The target is an HTH hxlR-type domain-containing protein from Pseudomonadota.

Target sequence: MSKLFDITLREDRVLLDLLGDKWTILVFGSLCDHQGRRRFNAIRRDISGISQKSLIQCLRRLERNGLVKRHVIDTAPLGVEYSFTELGRTLNEPVSSLLAWTAAYGGAVRAAQNAHDERISTFEQRDSRQSA

Starting binder, a nanobody numbered sequentially along the chain: EVQLVESGGGLVQAGGSLRLSCAASGRTLGIYRIGWFRQAPGKERTFVARINFIGGITYYADSVKGRFTISRDNAKNTVYLQMNSLKPEDTAIYYCAAKKFSFNSNDYDYWGQGTQVTVSS

Nobody measured binding here; the structures and the effects of the mutations alike are computed by a structure prediction model.

### Phenylalanine 103 to methionine

Phe103, in CDR3, sat in a largely greasy patch of the target formed by Phe28, Cys32, Phe84, Gly88, Arg89, Leu91, Asn92 and Val95, and its backbone hydrogen-bonded to the target's Arg89 and Asn92. For binding, the predicted advantage over the best design so far, here the starting one, went to the variant, which was carried forward. Met103 kept the backbone hydrogen bonds and most of the patch, giving up Gly88 and Val95. Methionine is nonpolar and flexible, so it probably suits this patch without needing a ring.

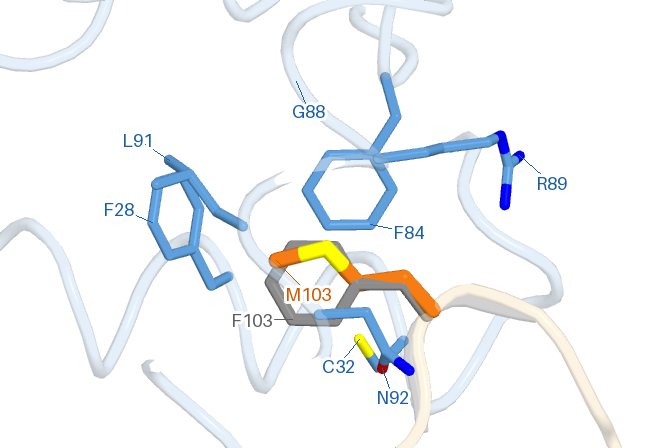
Close-up of phenylalanine 103 to methionine, with the old side chain in gray, the new one in orange and the target's Phe28, Cys32, Phe84, Gly88, Arg89, Leu91 and Asn92 in blue. Only one of the repeated predictions is pictured each time, with dashes for its possible hydrogen bonds; the text counts only contacts that most of the models share.

### Tyrosine 32 to phenylalanine

Tyr32, in CDR1, rested against the target's Ala103. This variant was scored against the best design so far, and its predicted binding was judged equivalent, so the design stayed as it was. Phe32 made no consistent contact with the target. The lost contact was a small one, which may be why so little changed.

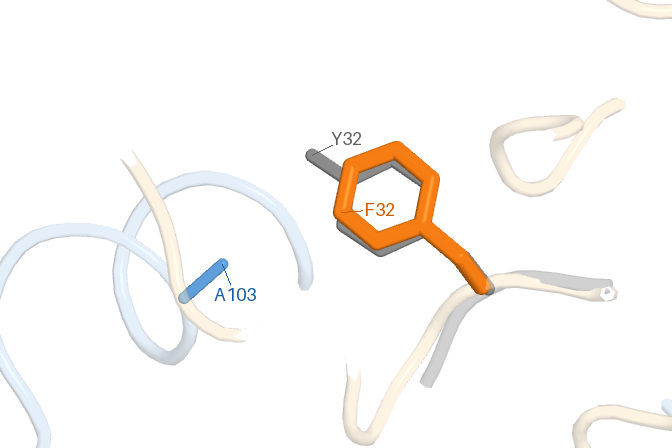
Close-up of tyrosine 32 to phenylalanine, with the target's Ala103.

### Isoleucine 54 to leucine

Ile54, in CDR2, touched Leu26, Gly29 and Asp46 of the target. Predicted affinity for the target was similar to that of the best design so far, which was kept. Leu54 held on to Leu26 alone. The two side chains are equally large and equally greasy, which probably explains the small effect.

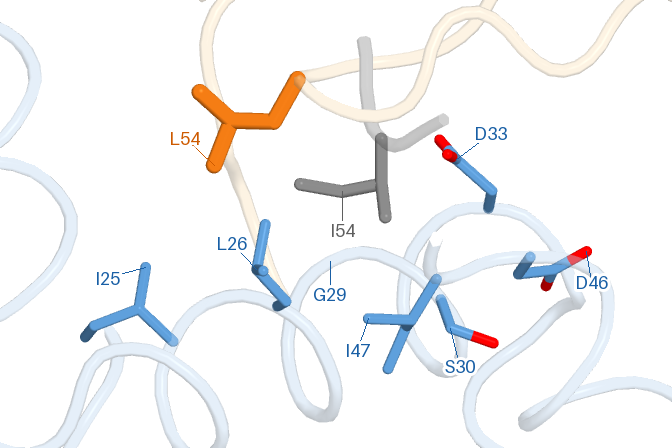
Close-up of isoleucine 54 to leucine, with the target's Ile25, Leu26, Gly29, Ser30, Asp33, Asp46 and Ile47.

### Glycine 55 to leucine

Gly55, next along in CDR2, has no side chain and only just reached the target's Asp46. In predicted binding, the advantage over the best design so far lay with the variant, and leucine 55 was carried forward. Leu55 lay against Leu26, Ser30 and Asp46. Elsewhere, Arg50 gained a salt bridge with the target's Asp33, Tyr32 a hydrogen bond to the backbone of Cys32, and Leu29 a contact with Ala104, while Ile31 let go of Leu99 and Ala103. The likely benefit is a greasy side chain where there had been none.

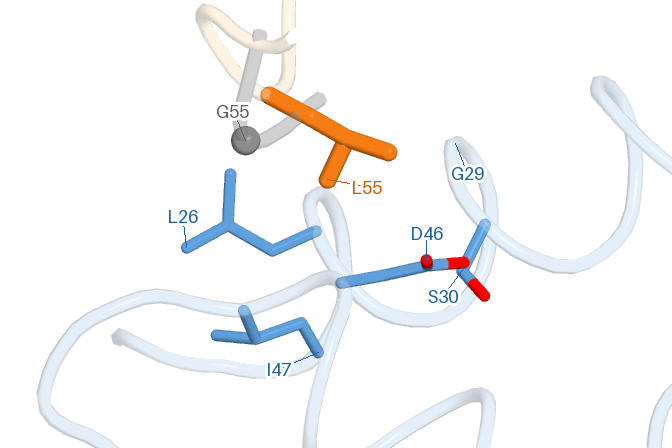
Close-up of glycine 55 to leucine, with the target's Leu26, Gly29, Ser30, Asp46 and Ile47.

### Tyrosine 32 to phenylalanine, with asparagine 104 to serine

Tyr32 now hydrogen-bonded to the backbone of the target's Cys32, and Asn104, in CDR3, lightly grazed Arg89 and Asn92. Scored against the best design so far, this variant was judged the worse predicted binder and was dropped. Phe32 made no consistent contact, Ser104 grazed only Arg89, and Leu29 lost Ala104, although Ile31 gained Leu99 and Ala100. Phenylalanine cannot make tyrosine's side-chain hydrogen bond, which may have contributed, but the two mutations cannot be separated here.

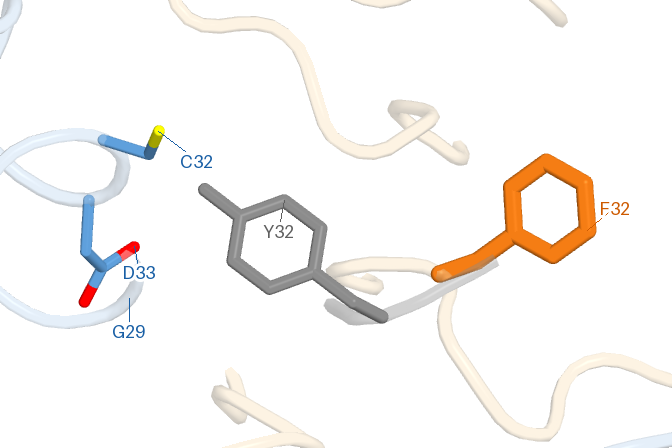
Close-up of tyrosine 32 to phenylalanine in this double variant, with the target's Gly29, Cys32 and Asp33.

### Asparagine 52 to serine, with phenylalanine 101 to tyrosine

Asn52, in CDR2, hydrogen-bonded to the target's Asp33. Phe101, in CDR3, nestled among Phe28, Cys32, Val95, Ser96 and Leu99, with its backbone hydrogen-bonded to Ser96. Predicted affinity was far lower than that of the best design so far, which was retained. Neither new residue could be placed reliably against the target. Tyrosine would bring a polar hydroxyl into a mostly greasy site, a possible cause, but serine 52 may share the blame.

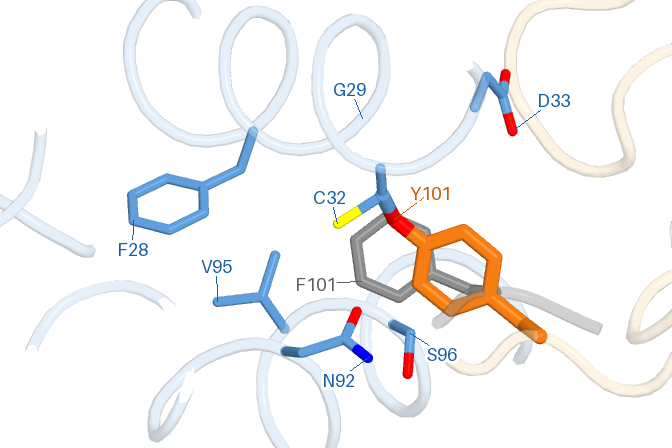
Close-up of phenylalanine 101 to tyrosine in this double variant, with the target's Phe28, Gly29, Cys32, Asp33, Asn92, Val95 and Ser96.

### Leucine 55 to methionine

Leu55 touched the target's Leu26, Ser30 and Asp46. In predicted binding, the advantage went to the best design so far, and leucine stayed. Met55 kept Leu26 but otherwise moved to Ile47 and Ser48. Ile31 and Tyr32 gained contact with Ala103, and Thr28 a backbone hydrogen bond to it. Against that, Arg50 lost its salt bridge with Asp33, Tyr32 its hydrogen bond to Cys32 and Leu29 its contact with Ala104. Losing the charge pairing is a plausible reason for the drop.

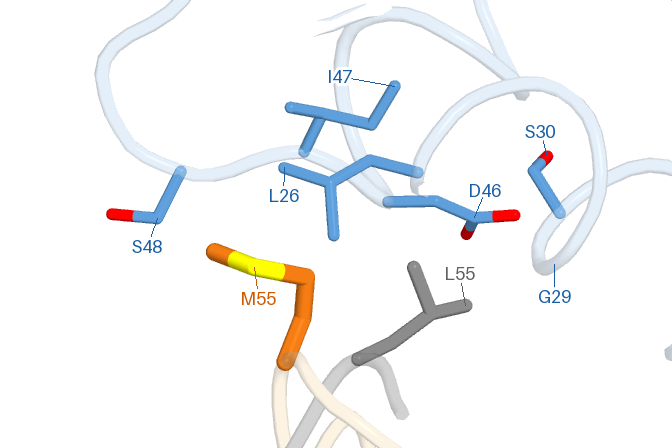
Close-up of leucine 55 to methionine, with the target's Leu26, Gly29, Ser30, Asp46, Ile47 and Ser48.

### Serine 102 to lysine

Ser102, between the two main CDR3 contact residues, only brushed the target's Cys32 and Asn92. This variant was scored against the best design so far, and its predicted binding was judged far worse; serine stayed. Lys102 had no dependable position at the interface. A long, positively charged side chain is probably hard to fit where a small one had sat so close to the target.

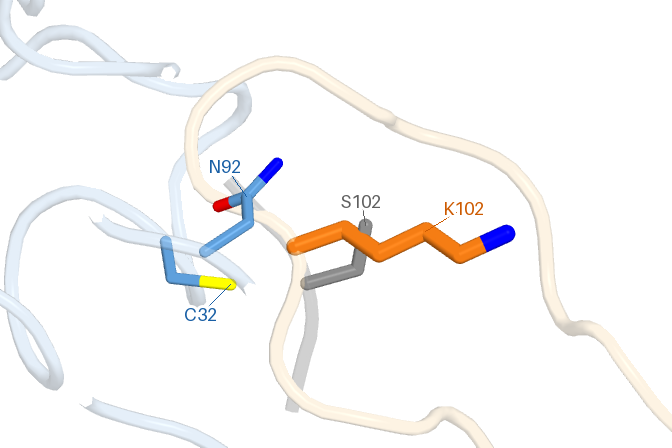
Close-up of serine 102 to lysine, with the target's Cys32 and Asn92.

### Tyrosine 32 to histidine

Tyr32 was still hydrogen-bonded to the backbone of the target's Cys32. Predicted affinity for the target was similar to that of the best design so far, which did not change. His32 made no consistent contact, but the binder's Arg33 picked up a hydrogen bond to the backbone of Cys32. That replacement may have offset the loss.

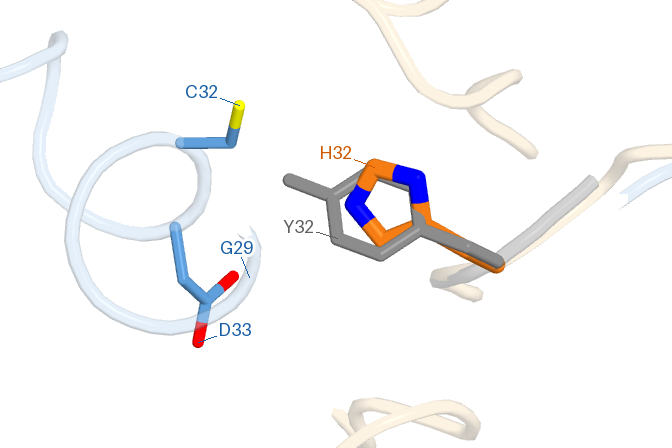
Close-up of tyrosine 32 to histidine, with the target's Gly29, Cys32 and Asp33.

### Phenylalanine 101 to serine

Phe101 filled the site lined by the target's Phe28, Cys32, Val95, Ser96 and Leu99. In predicted binding, the best design so far had a large advantage, and phenylalanine stayed. Ser101 could not be placed with any confidence. Serine is small and polar, so it presumably cannot replace the greasy bulk of the ring.

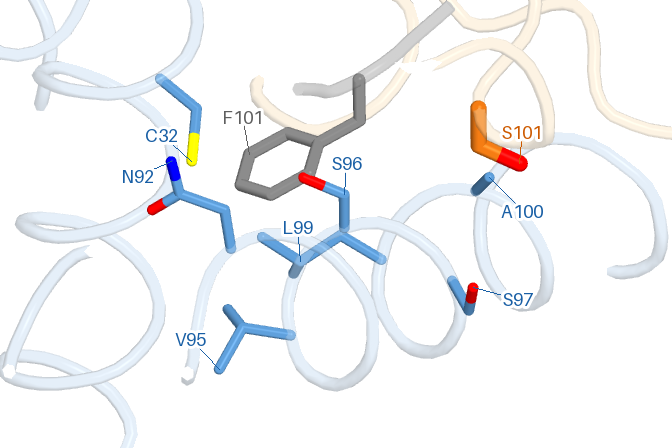
Close-up of phenylalanine 101 to serine, with the target's Cys32, Asn92, Val95, Ser96, Ser97, Leu99 and Ala100.

### Arginine 33 to proline, with arginine 50 to serine

Arg33, in CDR1, and Arg50, in CDR2, both formed salt bridges with the target's Asp33, and Arg33 also hydrogen-bonded to that residue's backbone. Scored against the best design so far, this variant was judged a far worse predicted binder and was set aside. Neither replacement had a reliable position. Both positive charges facing Asp33 were gone, a likely reason for the fall, though the pair does not show which arginine matters more.

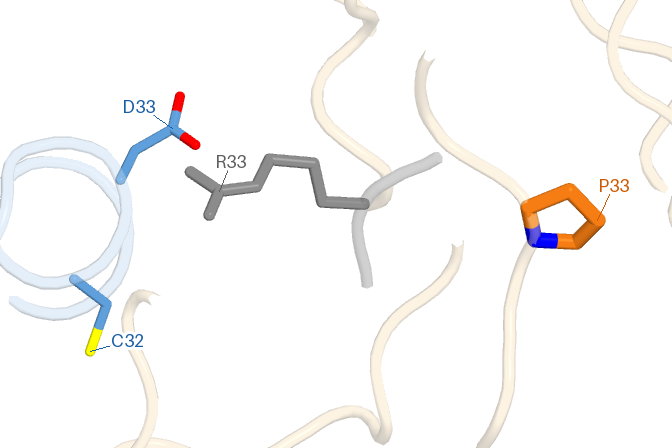
Close-up of arginine 33 to proline, the variant laid onto the earlier design's pose, with the target's Cys32 and Asp33.

### Tyrosine 32 to tryptophan, with phenylalanine 101 to leucine

Tyr32 hydrogen-bonded to the backbone of the target's Cys32, while Phe101 occupied its site by Phe28, Cys32, Val95, Ser96 and Leu99. Predicted affinity was far lower than that of the best design so far, which was kept. Neither new side chain settled dependably. Leucine is greasy but lacks the flat ring, which may matter at 101; tryptophan's extra bulk at 32 could equally be involved.

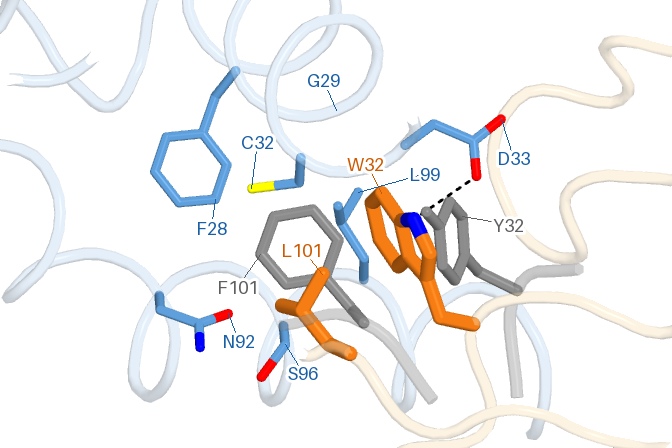
Close-up of phenylalanine 101 to leucine and tyrosine 32 to tryptophan, with the target's Phe28, Gly29, Cys32, Asp33, Asn92, Ser96 and Leu99.

### Serine 102 to aspartate

Ser102 again made only slight contact with the target's Cys32 and Asn92. In predicted binding against the best design so far, the result was a tie, and serine remained. Asp102 hydrogen-bonded to Asn92, while the neighboring Met103 lost its contact with Cys32. The gain and the loss may have roughly cancelled.

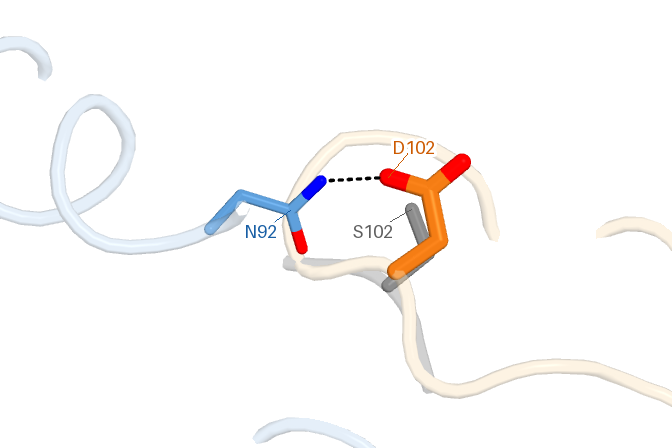
Close-up of serine 102 to aspartate, with the target's Asn92.

### Leucine 55 to phenylalanine, with methionine 103 to phenylalanine

Leu55 touched Leu26, Ser30 and Asp46 of the target; Met103 lay in the patch from Phe28 to Val95, its backbone hydrogen-bonded to Asn92. This variant was scored against the best design so far, and its predicted binding was judged worse, so neither mutation was kept. Phe103 held the same patch and added a backbone hydrogen bond to Arg89. Phe55 shifted to Ile25, Leu26 and Gly29, and Arg50's salt bridge with Asp33 disappeared, as it had with methionine 55. That loss may again have weakened the predicted interface, but the mutations were not tested apart.

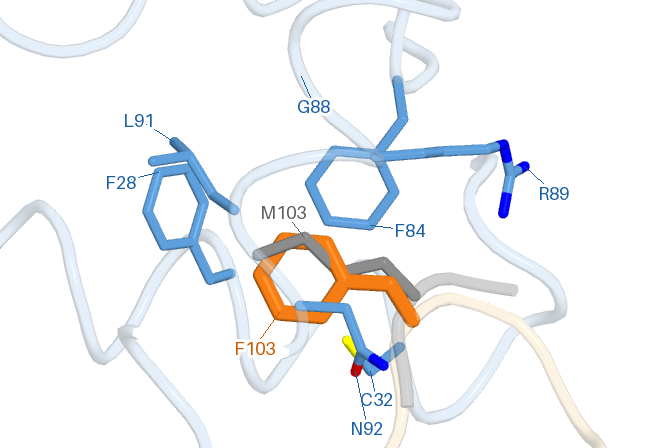
Close-up of methionine 103 to phenylalanine in this double variant, with the target's Phe28, Cys32, Phe84, Gly88, Arg89, Leu91 and Asn92.

### Phenylalanine 101 to histidine

Phe101 was in its usual site among the target's Phe28, Cys32, Val95, Ser96 and Leu99. Predicted affinity was far lower than that of the best design so far, and phenylalanine stayed. His101 had no trustworthy placement. Histidine is aromatic but polar, which suggests that a ring alone is not enough here.

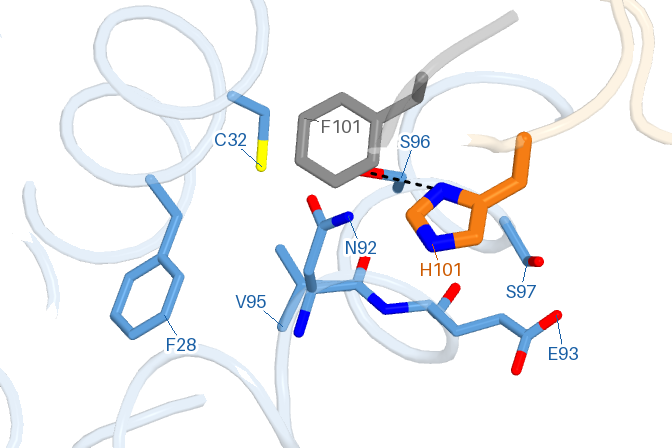
Close-up of phenylalanine 101 to histidine, with the target's Phe28, Cys32, Asn92, Glu93, Val95, Ser96 and Ser97.

### Leucine 29 to glutamate, with isoleucine 57 to threonine

Leu29, in CDR1, lay along the target's Ala100, Ala103 and Ala104, and Ile57, in CDR2, against Asp46. In predicted binding, the advantage over the best design so far went to the variant, and both mutations were carried forward. Glu29 kept Ala100 and Ala104, and Thr57 kept Asp46. Tyr32 moved its hydrogen bond from the backbone of Cys32 to that of Gly29, while Leu55 lost Asp46 and Phe101 lost Phe28. These contacts do not clearly explain the gain, which belongs to the pair.

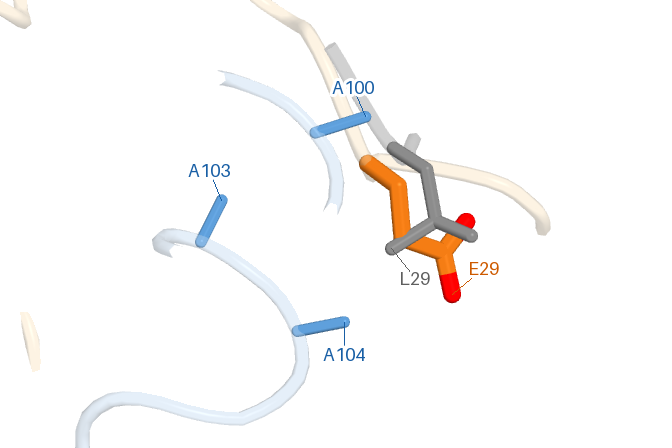
Close-up of leucine 29 to glutamate, with the target's Ala100, Ala103 and Ala104.

### Tyrosine 32 to phenylalanine, with isoleucine 54 to leucine

Tyr32 now lay against the target's Gly29, Cys32 and Asp33 and hydrogen-bonded to the backbones of Gly29 and Asp33; Ile54 touched Leu99. Scored against the best design so far, this variant was judged the better predicted binder, and both mutations were kept. Phe32 stayed against the same three residues without the hydrogen bonds. Leu54 added Leu26 to Leu99, while Phe101 lost its backbone hydrogen bond to Ser96. The extra greasy contact at Leu26 may have helped, but each mutation alone had made little difference in earlier designs, so the credit stays shared.

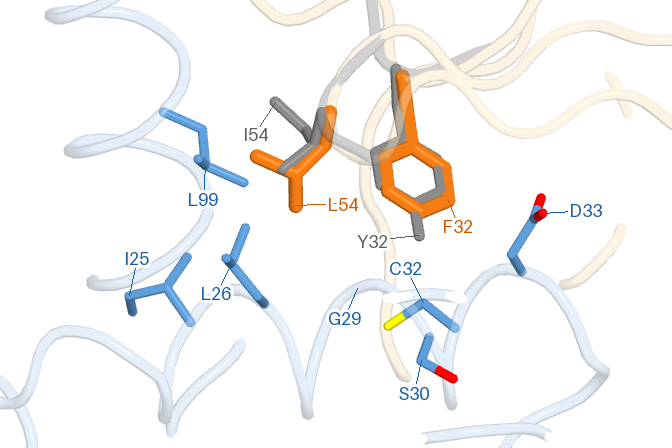
Close-up of tyrosine 32 to phenylalanine and isoleucine 54 to leucine, with the target's Ile25, Leu26, Gly29, Ser30, Cys32, Asp33 and Leu99.

This last variant was the best design overall, with predicted binding far better than the starting nanobody's.

Final binder: EVQLVESGGGLVQAGGSLRLSCAASGRTEGIFRIGWFRQAPGKERTFVARINFLLGTTYYADSVKGRFTISRDNAKNTVYLQMNSLKPEDTAIYYCAAKKFSMNSNDYDYWGQGTQVTVSS

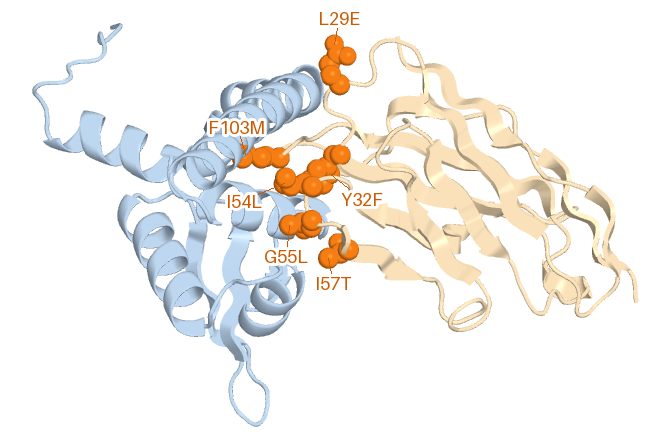
The whole final complex, with the target in pale blue, the binder in pale orange and the side chains that differ from the start as orange spheres.

### What this target wants from a binder

The predictions favor a greasy CDR3 anchor. Position 101 wants phenylalanine: serine and histidine each cost a great deal on their own, and tyrosine and leucine fared as badly in pairs. Position 103 wants a large nonpolar side chain, with methionine preferred to phenylalanine in the one direct comparison. Between them, position 102 should stay small: serine and aspartate scored alike, while lysine was very unfavorable.

The target's Asp33 calls for positive charge. Arginines 33 and 50 both pair with it in the final design, and removing them together was very costly. Asn52 also hydrogen-bonds to Asp33, but its own importance was never isolated.

In CDR2, leucine at 55 was favored over glycine and methionine, and probably over phenylalanine, which was tried only in a pair. Position 54 accepts isoleucine or leucine. Position 32 is tolerant: phenylalanine and histidine alone changed little, and tryptophan was tried only alongside a mutation at 101. Glutamate 29 with threonine 57 was favorable as a pair, so neither should be credited alone.

The main things to avoid are polar replacements at 101, lysine at 102 and the loss of both arginines facing Asp33.